Student: The target is L-rhamnose mutarotase from Streptomycetaceae: MDDSTPGTTRPSGGTHVTGRRTRLRPGLEARYETVHARIPEPVFEALRACGVVSWRIWRDGRSLFHCIETERGYDAMVERIVALGPIDPEWDATIAALLEQDEEADALLPAVWTMDRTRQYAGAAGTGPAAPA

The starting minibinder is: SFREAMRRTKALFEELEAGRLPPAGRRELPRYIREASEEAVAAGDEAGGRELLHYLLRSIQIAEERGDDRFLAALRRVKALPAMEKIRRNYRLV

Predicted structure:
Amino acid sequence: MDDSTPGTTRPSGGTHVTGRRTRLRPGLEARYETVHARIPEPVFEALRACGVVSWRIWRDGRSLFHCIETERGYDAMVERIVALGPIDPEWDATIAALLEQDEEADALLPAVWTMDRTRQYAGAAGTGPAAPA
Amino acid sequence: SFREAMRRTKALFEELEAGRLPPAGRRELPRYIREASEEAVAAGDEAGGRELLHYLLRSIQIAEERGDDRFLAALRRVKALPAMEKIRRNYRLV
């Protein structure tokens, strides 16, 4: 999913929400929860500086489901943080050791449906032209 | 070798950041990034892929800042390639 720049015709000048699935290597569920109870402060600060508004992770077995809200879209956030250079290589190695490196296990998830208090959308709010009834 | 390709790519990138990369190097750097990224993907080398993506995206910023349109166009072609898209999709922060 390529994040688009919000335009003046979008329903809100708000944020972008991205769903992602990643997968833990077998037996590492408890370790991930322990390690991820508090991520390194420089990593947290870089994510915030690069446009992360909120990031939630749910675990179901070995599957991790991410809900990522960003100011300009997930891809734009990644490009900004990568352009800074390495923040914490030991953290990068830790995450790589916990997660499976399998394309089917790691996916950006297409949004199917969104609603807020005023309307509903096919797909994600703010990622395409608004189509009022 | 892949390690040698990475060292050469890094060396050119460092010269670019320092403002010392001549036109010949600006022609070579996009090609080195492309070739190394294909190798990183084939080897499943996530750390190498992240390093190359950093070189590419920072180089794009530099090319934009300096108005180097031919260099920028070459870098953007590399950014659009499947190997680089795969590296970007596999970038895992948490």

Tutor: Every structure and binding effect here is computed, not measured.

Student: Do E46P, R66Q and R88H cost us anything in binding?

Tutor: Yes, predicted binding drops, so the start remains the working design. Binder Glu46 hydrogen-bonds to target Gln101, whereas proline loses that contact and may strain its helix. Position 66 stays off the interface, and His88 gains contact with target Glu79. Proline is a plausible culprit, but it isn't tested alone.

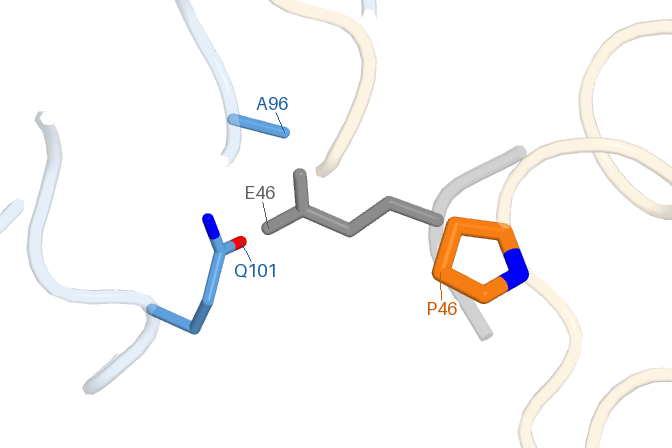
E46P near target Ala96 and Gln101, with the old side chain gray, the new one orange and target residues blue. Throughout, dashed lines are the polar contacts of just the one model drawn; some don't hold up in repeat predictions, and the text doesn't count them.

Student: Would the R58L and N90R variant be a stronger or a weaker candidate?

Tutor: Stronger, the predictions suggest, and both edits carry forward. Binder Asn90 only grazes the target, while the longer, positive arginine forms a salt bridge with target Asp106, rests against Glu103 and hydrogen-bonds to the Gln101 backbone. That fit to an acidic patch probably matters more than position 58, which skims target Ala83 either way.

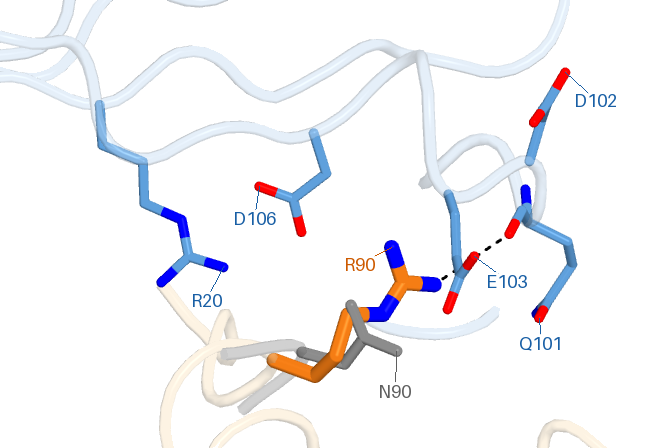
N90R with target Arg20, Gln101, Glu103 and Asp106.

Student: Is binding better after L53M and L57V, or not?

Tutor: It's predicted to be worse, so both leucines stay. Binder Met53 still meets target Val82. However, Leu57 spans target Glu79, Val82 and Ala83, and the shorter valine keeps only Glu79. Thinner coverage of that target helix may explain the loss.

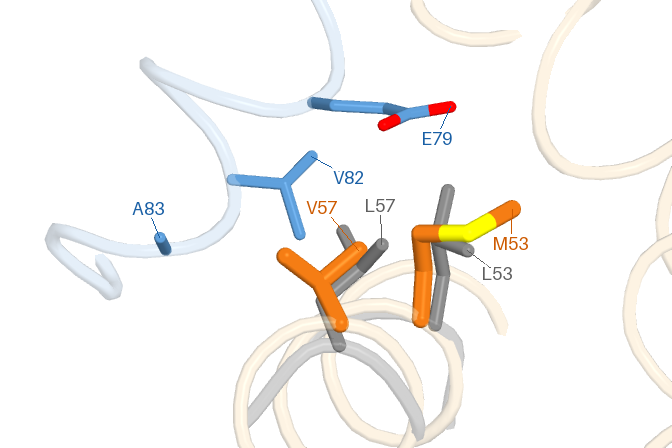
L57V and L53M with target Glu79, Val82 and Ala83.

Student: Do H54Q and R89W cost us any binding?

Tutor: Yes, the computed loss is large, and neither is kept. Binder His54 hydrogen-bonds to the backbone of target Val82 and Ala83, which glutamine merely brushes. Trp89 still touches target Leu108, but loses the salt bridge to Asp75 and the backbone hydrogen bond to Arg20. Either edit could be responsible.

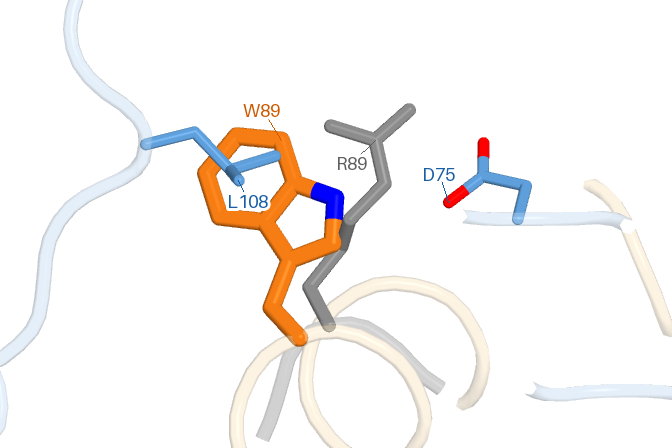
R89W with target Asp75 and Leu108.

Student: Would G44S with L93H make a stronger or a weaker candidate?

Tutor: Much weaker, by prediction, so the working design stands. Binder position 44 hardly meets target Gln101 with either residue. Leu93 lies against target Asp92 and makes a backbone hydrogen bond to target Trp91; histidine loses both. A polar ring probably suits this largely hydrophobic area poorly.

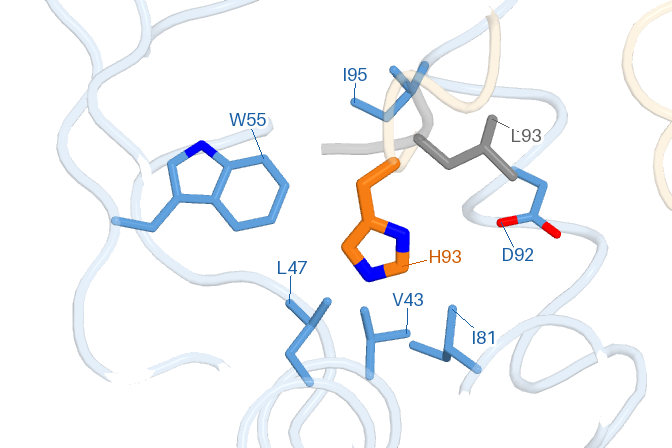
L93H with target Val43, Leu47, Trp55, Ile81 and Asp92.

Student: Is binding better after L57F, L58V and R89L?

Tutor: Not better; it's computed to be about the same, and none is kept. Binder Phe57 still covers target Glu79 and Val82, while Val58 settles against Ala83. Leu89 gives up the salt bridge to target Asp75, but keeps the backbone bond to Arg20 and touches Asp106 and Ala107. That salt bridge seems dispensable, at least in this combination.

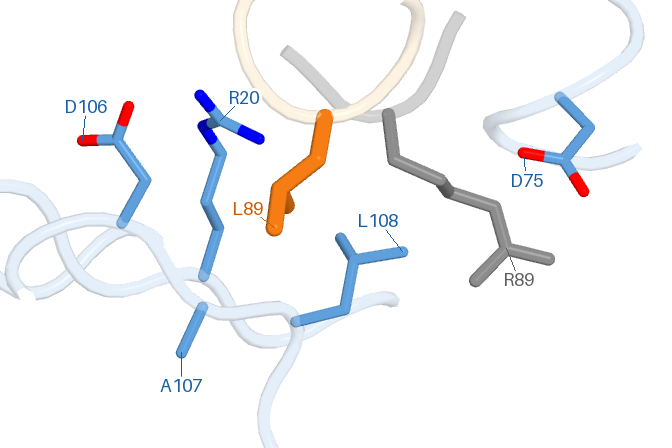
R89L with target Arg20, Asp75, Asp106 and Ala107.

Student: Is there a cost to L53E and R90H?

Tutor: Yes, a large predicted one, so both are dropped. The variant cannot be placed reliably on the target, leaving only the old contacts to reason from. Binder Glu53 would put a charge against hydrophobic target Val82, and the shorter, mostly neutral His90 would probably lose the salt bridge to target Asp106.

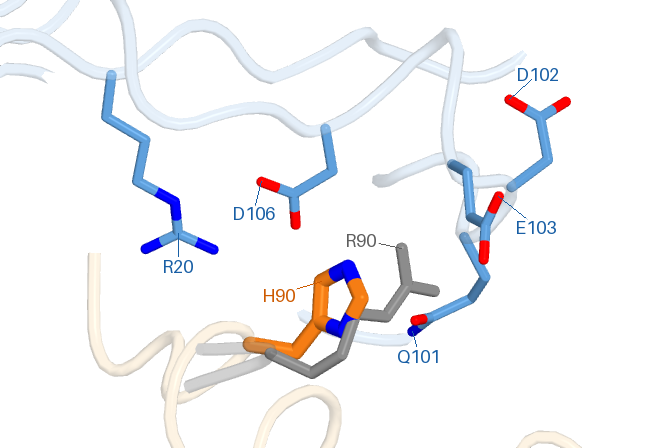
R90H with target Gln101, Glu103 and Asp106.

Student: Would the H54M and R92N variant be stronger or weaker?

Tutor: Far weaker, as modelled, and it's set aside. Binder Met54 loses histidine's hydrogen bonds. Asn92 still touches target Leu99 and gains a hydrogen bond to Arg20, but lacks arginine's bond to the Glu100 backbone and salt bridge to Asp106. Reach and charge may both matter along this target loop, though the edits aren't separated.

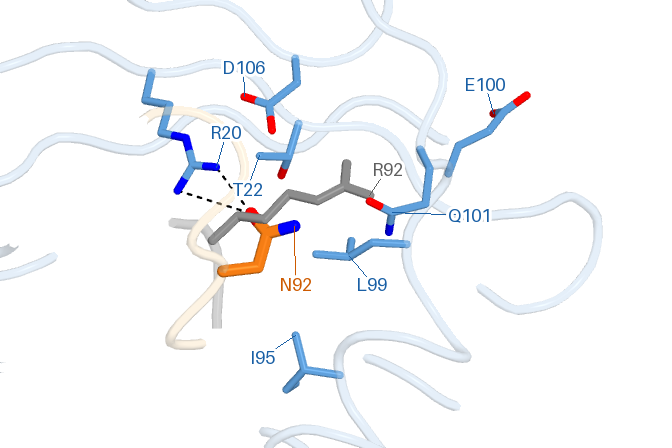
R92N with target Arg20, Leu99, Glu100 and Asp106.

Student: Is binding better after Y91L, or not?

Tutor: Better, yes, in the prediction, and Leu91 joins the working design. It keeps the backbone hydrogen bond to target Arg20 but loses tyrosine's contacts with Tyr74, Val78 and Ile81, so local contacts don't explain the gain. A smaller side chain may let the binder settle differently: its Arg50 now reaches target Val82 and Asp92.

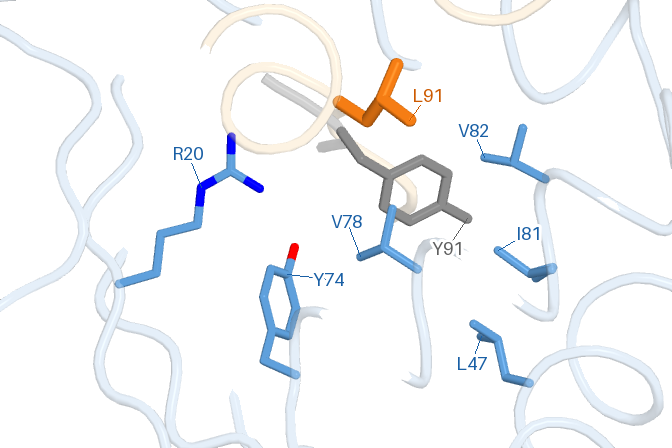
Y91L with target Arg20, Tyr74, Val78 and Ile81.

Student: Do E46L, L58R and L91V cost us anything?

Tutor: No, predicted binding improves, and all three carry forward. Binder Val91 trades the backbone bond to target Arg20 for contact with Val78 and Val82, a hydrophobic patch suited to a compact, branched side chain. Positions 46 and 58 remain peripheral, making valine the likeliest contributor, though it isn't isolated.

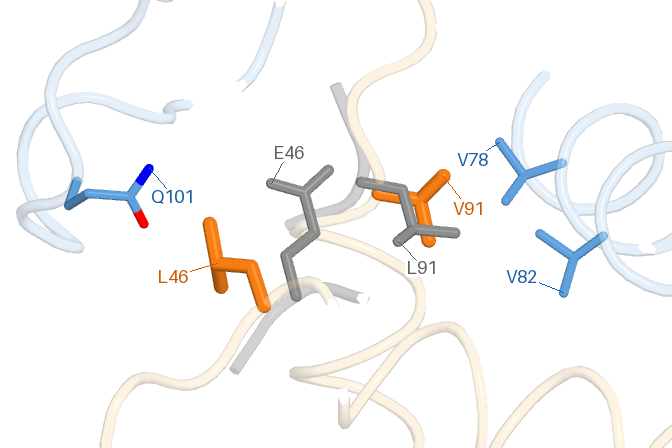
L91V and E46L with target Val78, Val82 and Gln101.

Student: Would L46H with L93N be a stronger or a weaker candidate?

Tutor: Weaker, it seems from the modelling, so neither stays. Binder position 46 just skims target Gln101 either way. In the working design, Leu93 nestles among target Leu47, Trp55, Met77 and Ile81. Asparagine keeps only Leu47 of these, plus the backbone bond to target Trp91. As with histidine, polarity appears to suit this pocket badly.

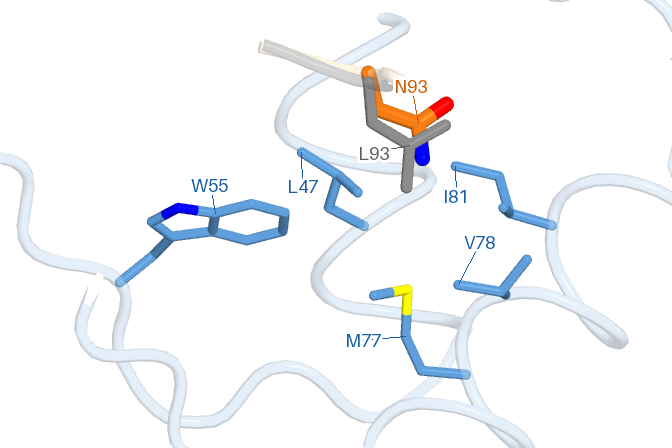
L93N with target Leu47, Trp55, Met77 and Ile81.

Student: Is binding better after Q61I?

Tutor: Not better; the prediction is essentially unchanged, and Gln61 stays. Either binder side chain scarcely reaches target Ala83, so isoleucine presumably has little to bury itself against.

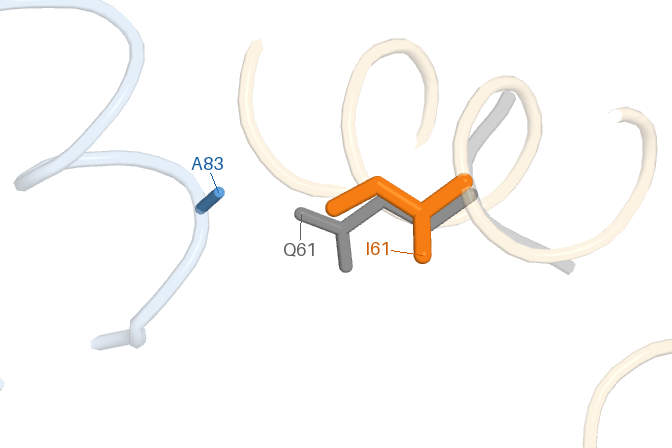
Q61I with target Ala83.

Student: Do R50K, L53V and R88W cost us binding?

Tutor: Yes, the expected loss is large, and none carries forward. Binder Lys50 preserves the salt bridge to target Asp92, and both it and Val53 still touch Val82. The clearest change is at binder position 88, where arginine pairs with target Asp75 and Glu79. Tryptophan lies against Val78 and Glu79 but offers no charge, which may account for much of the loss.

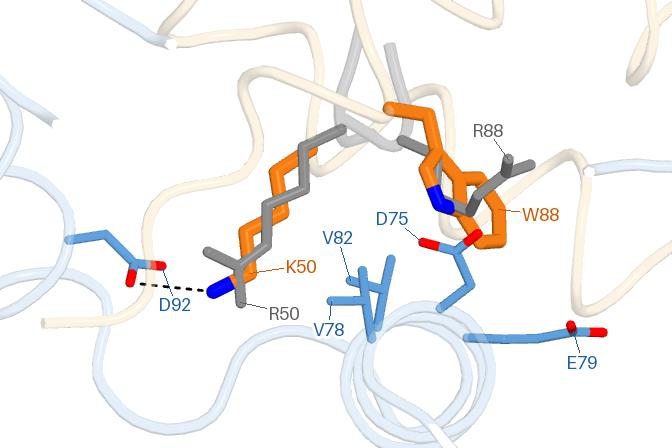
R88W and R50K with target Asp75, Glu79, Val82 and Asp92.

Student: Would H54Q alone be stronger or weaker?

Tutor: Neither; it's predicted to be about equivalent, and His54 stays. Glutamine loses the hydrogen bonds to the target backbone but rests against Val82 and Gly85. This points toward R89W and R92N as the main causes of the large losses in their earlier pairs, although the working design has changed since.

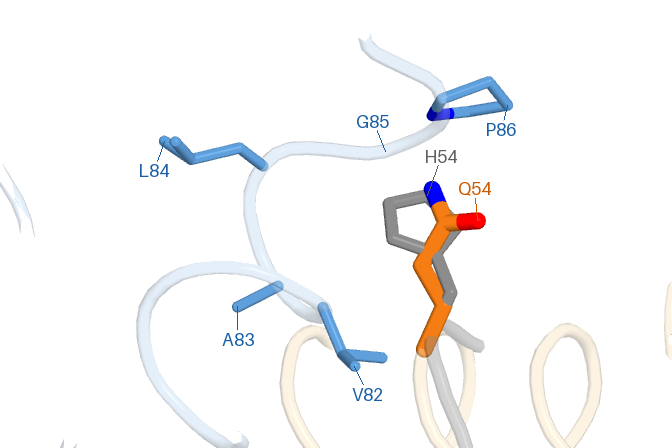
H54Q with target Val82, Ala83 and Gly85.

Student: Is binding better after Q61S, or not?

Tutor: Not better; computed binding holds about level, and the edit isn't kept. Serine gives up a faint contact with target Ala83. Together with isoleucine, it suggests that binder position 61 contributes little.

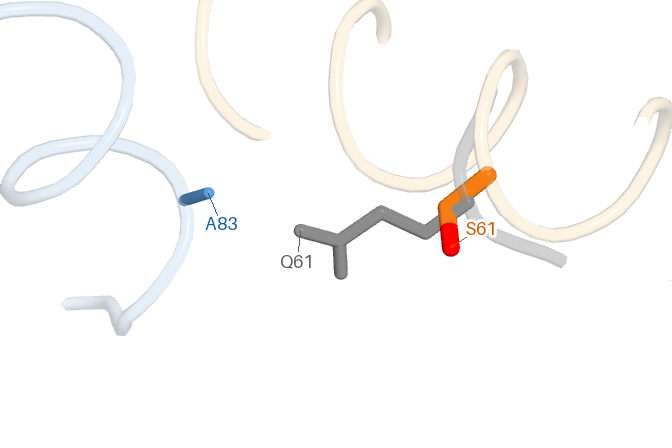
Q61S with target Ala83.

Student: Does R50G cost us anything?

Tutor: Yes, predicted binding falls, so Arg50 stays. Glycine removes the salt bridge to target Asp92 and nearly all contact with Val82. Those losses probably explain the result, though glycine's flexibility could also loosen the binder's helix.

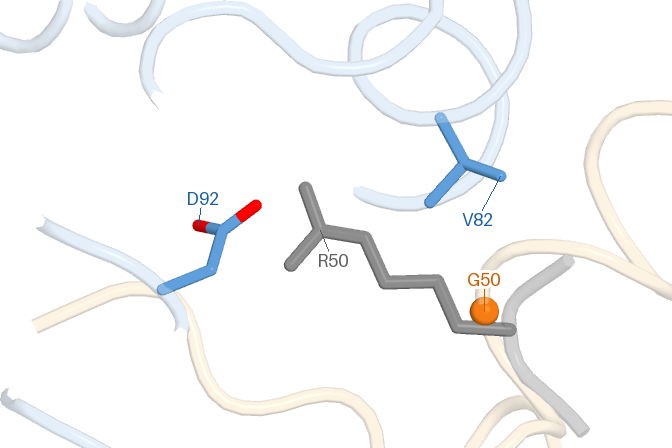
R50G with target Val82 and Asp92.

Student: Would the K86E, R88E and V94L variant be stronger or weaker?

Tutor: Far weaker, by prediction, and it's discarded. No dependable bound arrangement emerges, so the new contacts are unknown. Binder Lys86 pairs with target Glu103, and binder Arg88 with target Asp75 and Glu79, so reversing both charges probably brings repulsion. Leucine might also crowd the spot where binder Val94 meets target His36 and Trp55.

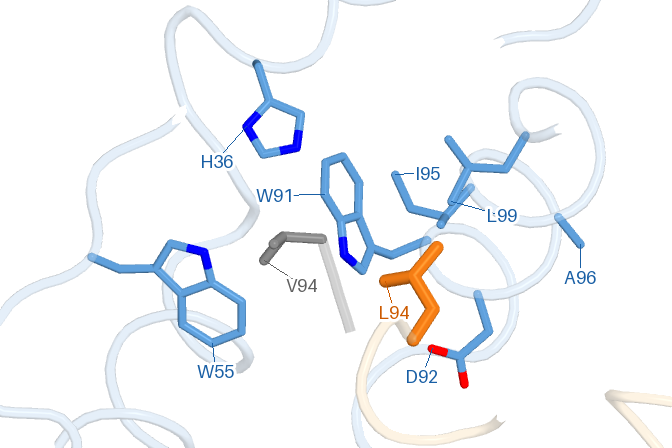
V94L, laid onto the working design's pose, with target His36, Trp55 and Trp91.

Student: Which design ranks best overall?

Tutor: The one carrying E46L, N90R and Y91V, with position 58 back at its starting arginine. It's predicted to bind far better than the start, with a confidently modelled interface. Its sequence is: SFREAMRRTKALFEELEAGRLPPAGRRELPRYIREASEEAVAAGDLAGGRELLHYLLRSIQIAEERGDDRFLAALRRVKALPAMEKIRRRVRLV

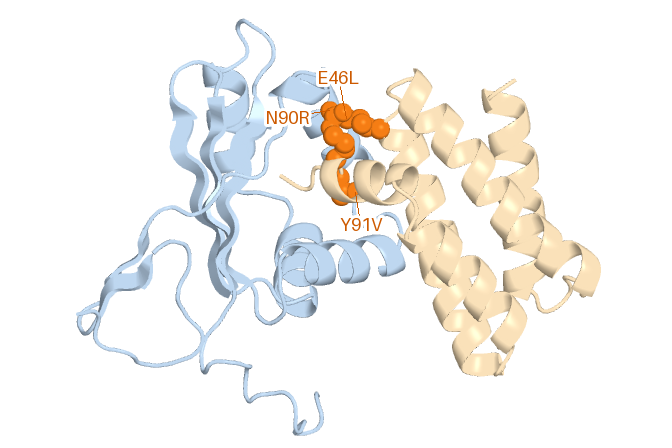
The whole final complex, with the target pale blue, the binder pale orange and side chains that differ from the start as orange spheres.

Student: What does this target want from a binder?

Tutor: The predictions favor positive side chains facing its acidic residues: binder Arg50 at target Asp92, Arg88 at Asp75 and Glu79, and Arg90 and Arg92 at Asp106. Binder Lys79, Lys86 and Arg89 add further salt bridges, though the one from Arg89 appears replaceable.

They also favor a hydrophobic binder tail, with compact Val91 on target Val78 and Val82, Leu93 in the pocket around Trp55 and Met77, and Val94 beside His36. Binder Leu53 and Leu57 cover the target helix around Val82. Position 54 accepts histidine or glutamine, and position 61 tolerates both replacements tried.

They argue against glycine at 50 and, less directly because those edits come in groups, against polar residues at 93, charge at 53, valine at 57, tryptophan at 89, and removing or reversing the positive charge at 88, 90 or 92.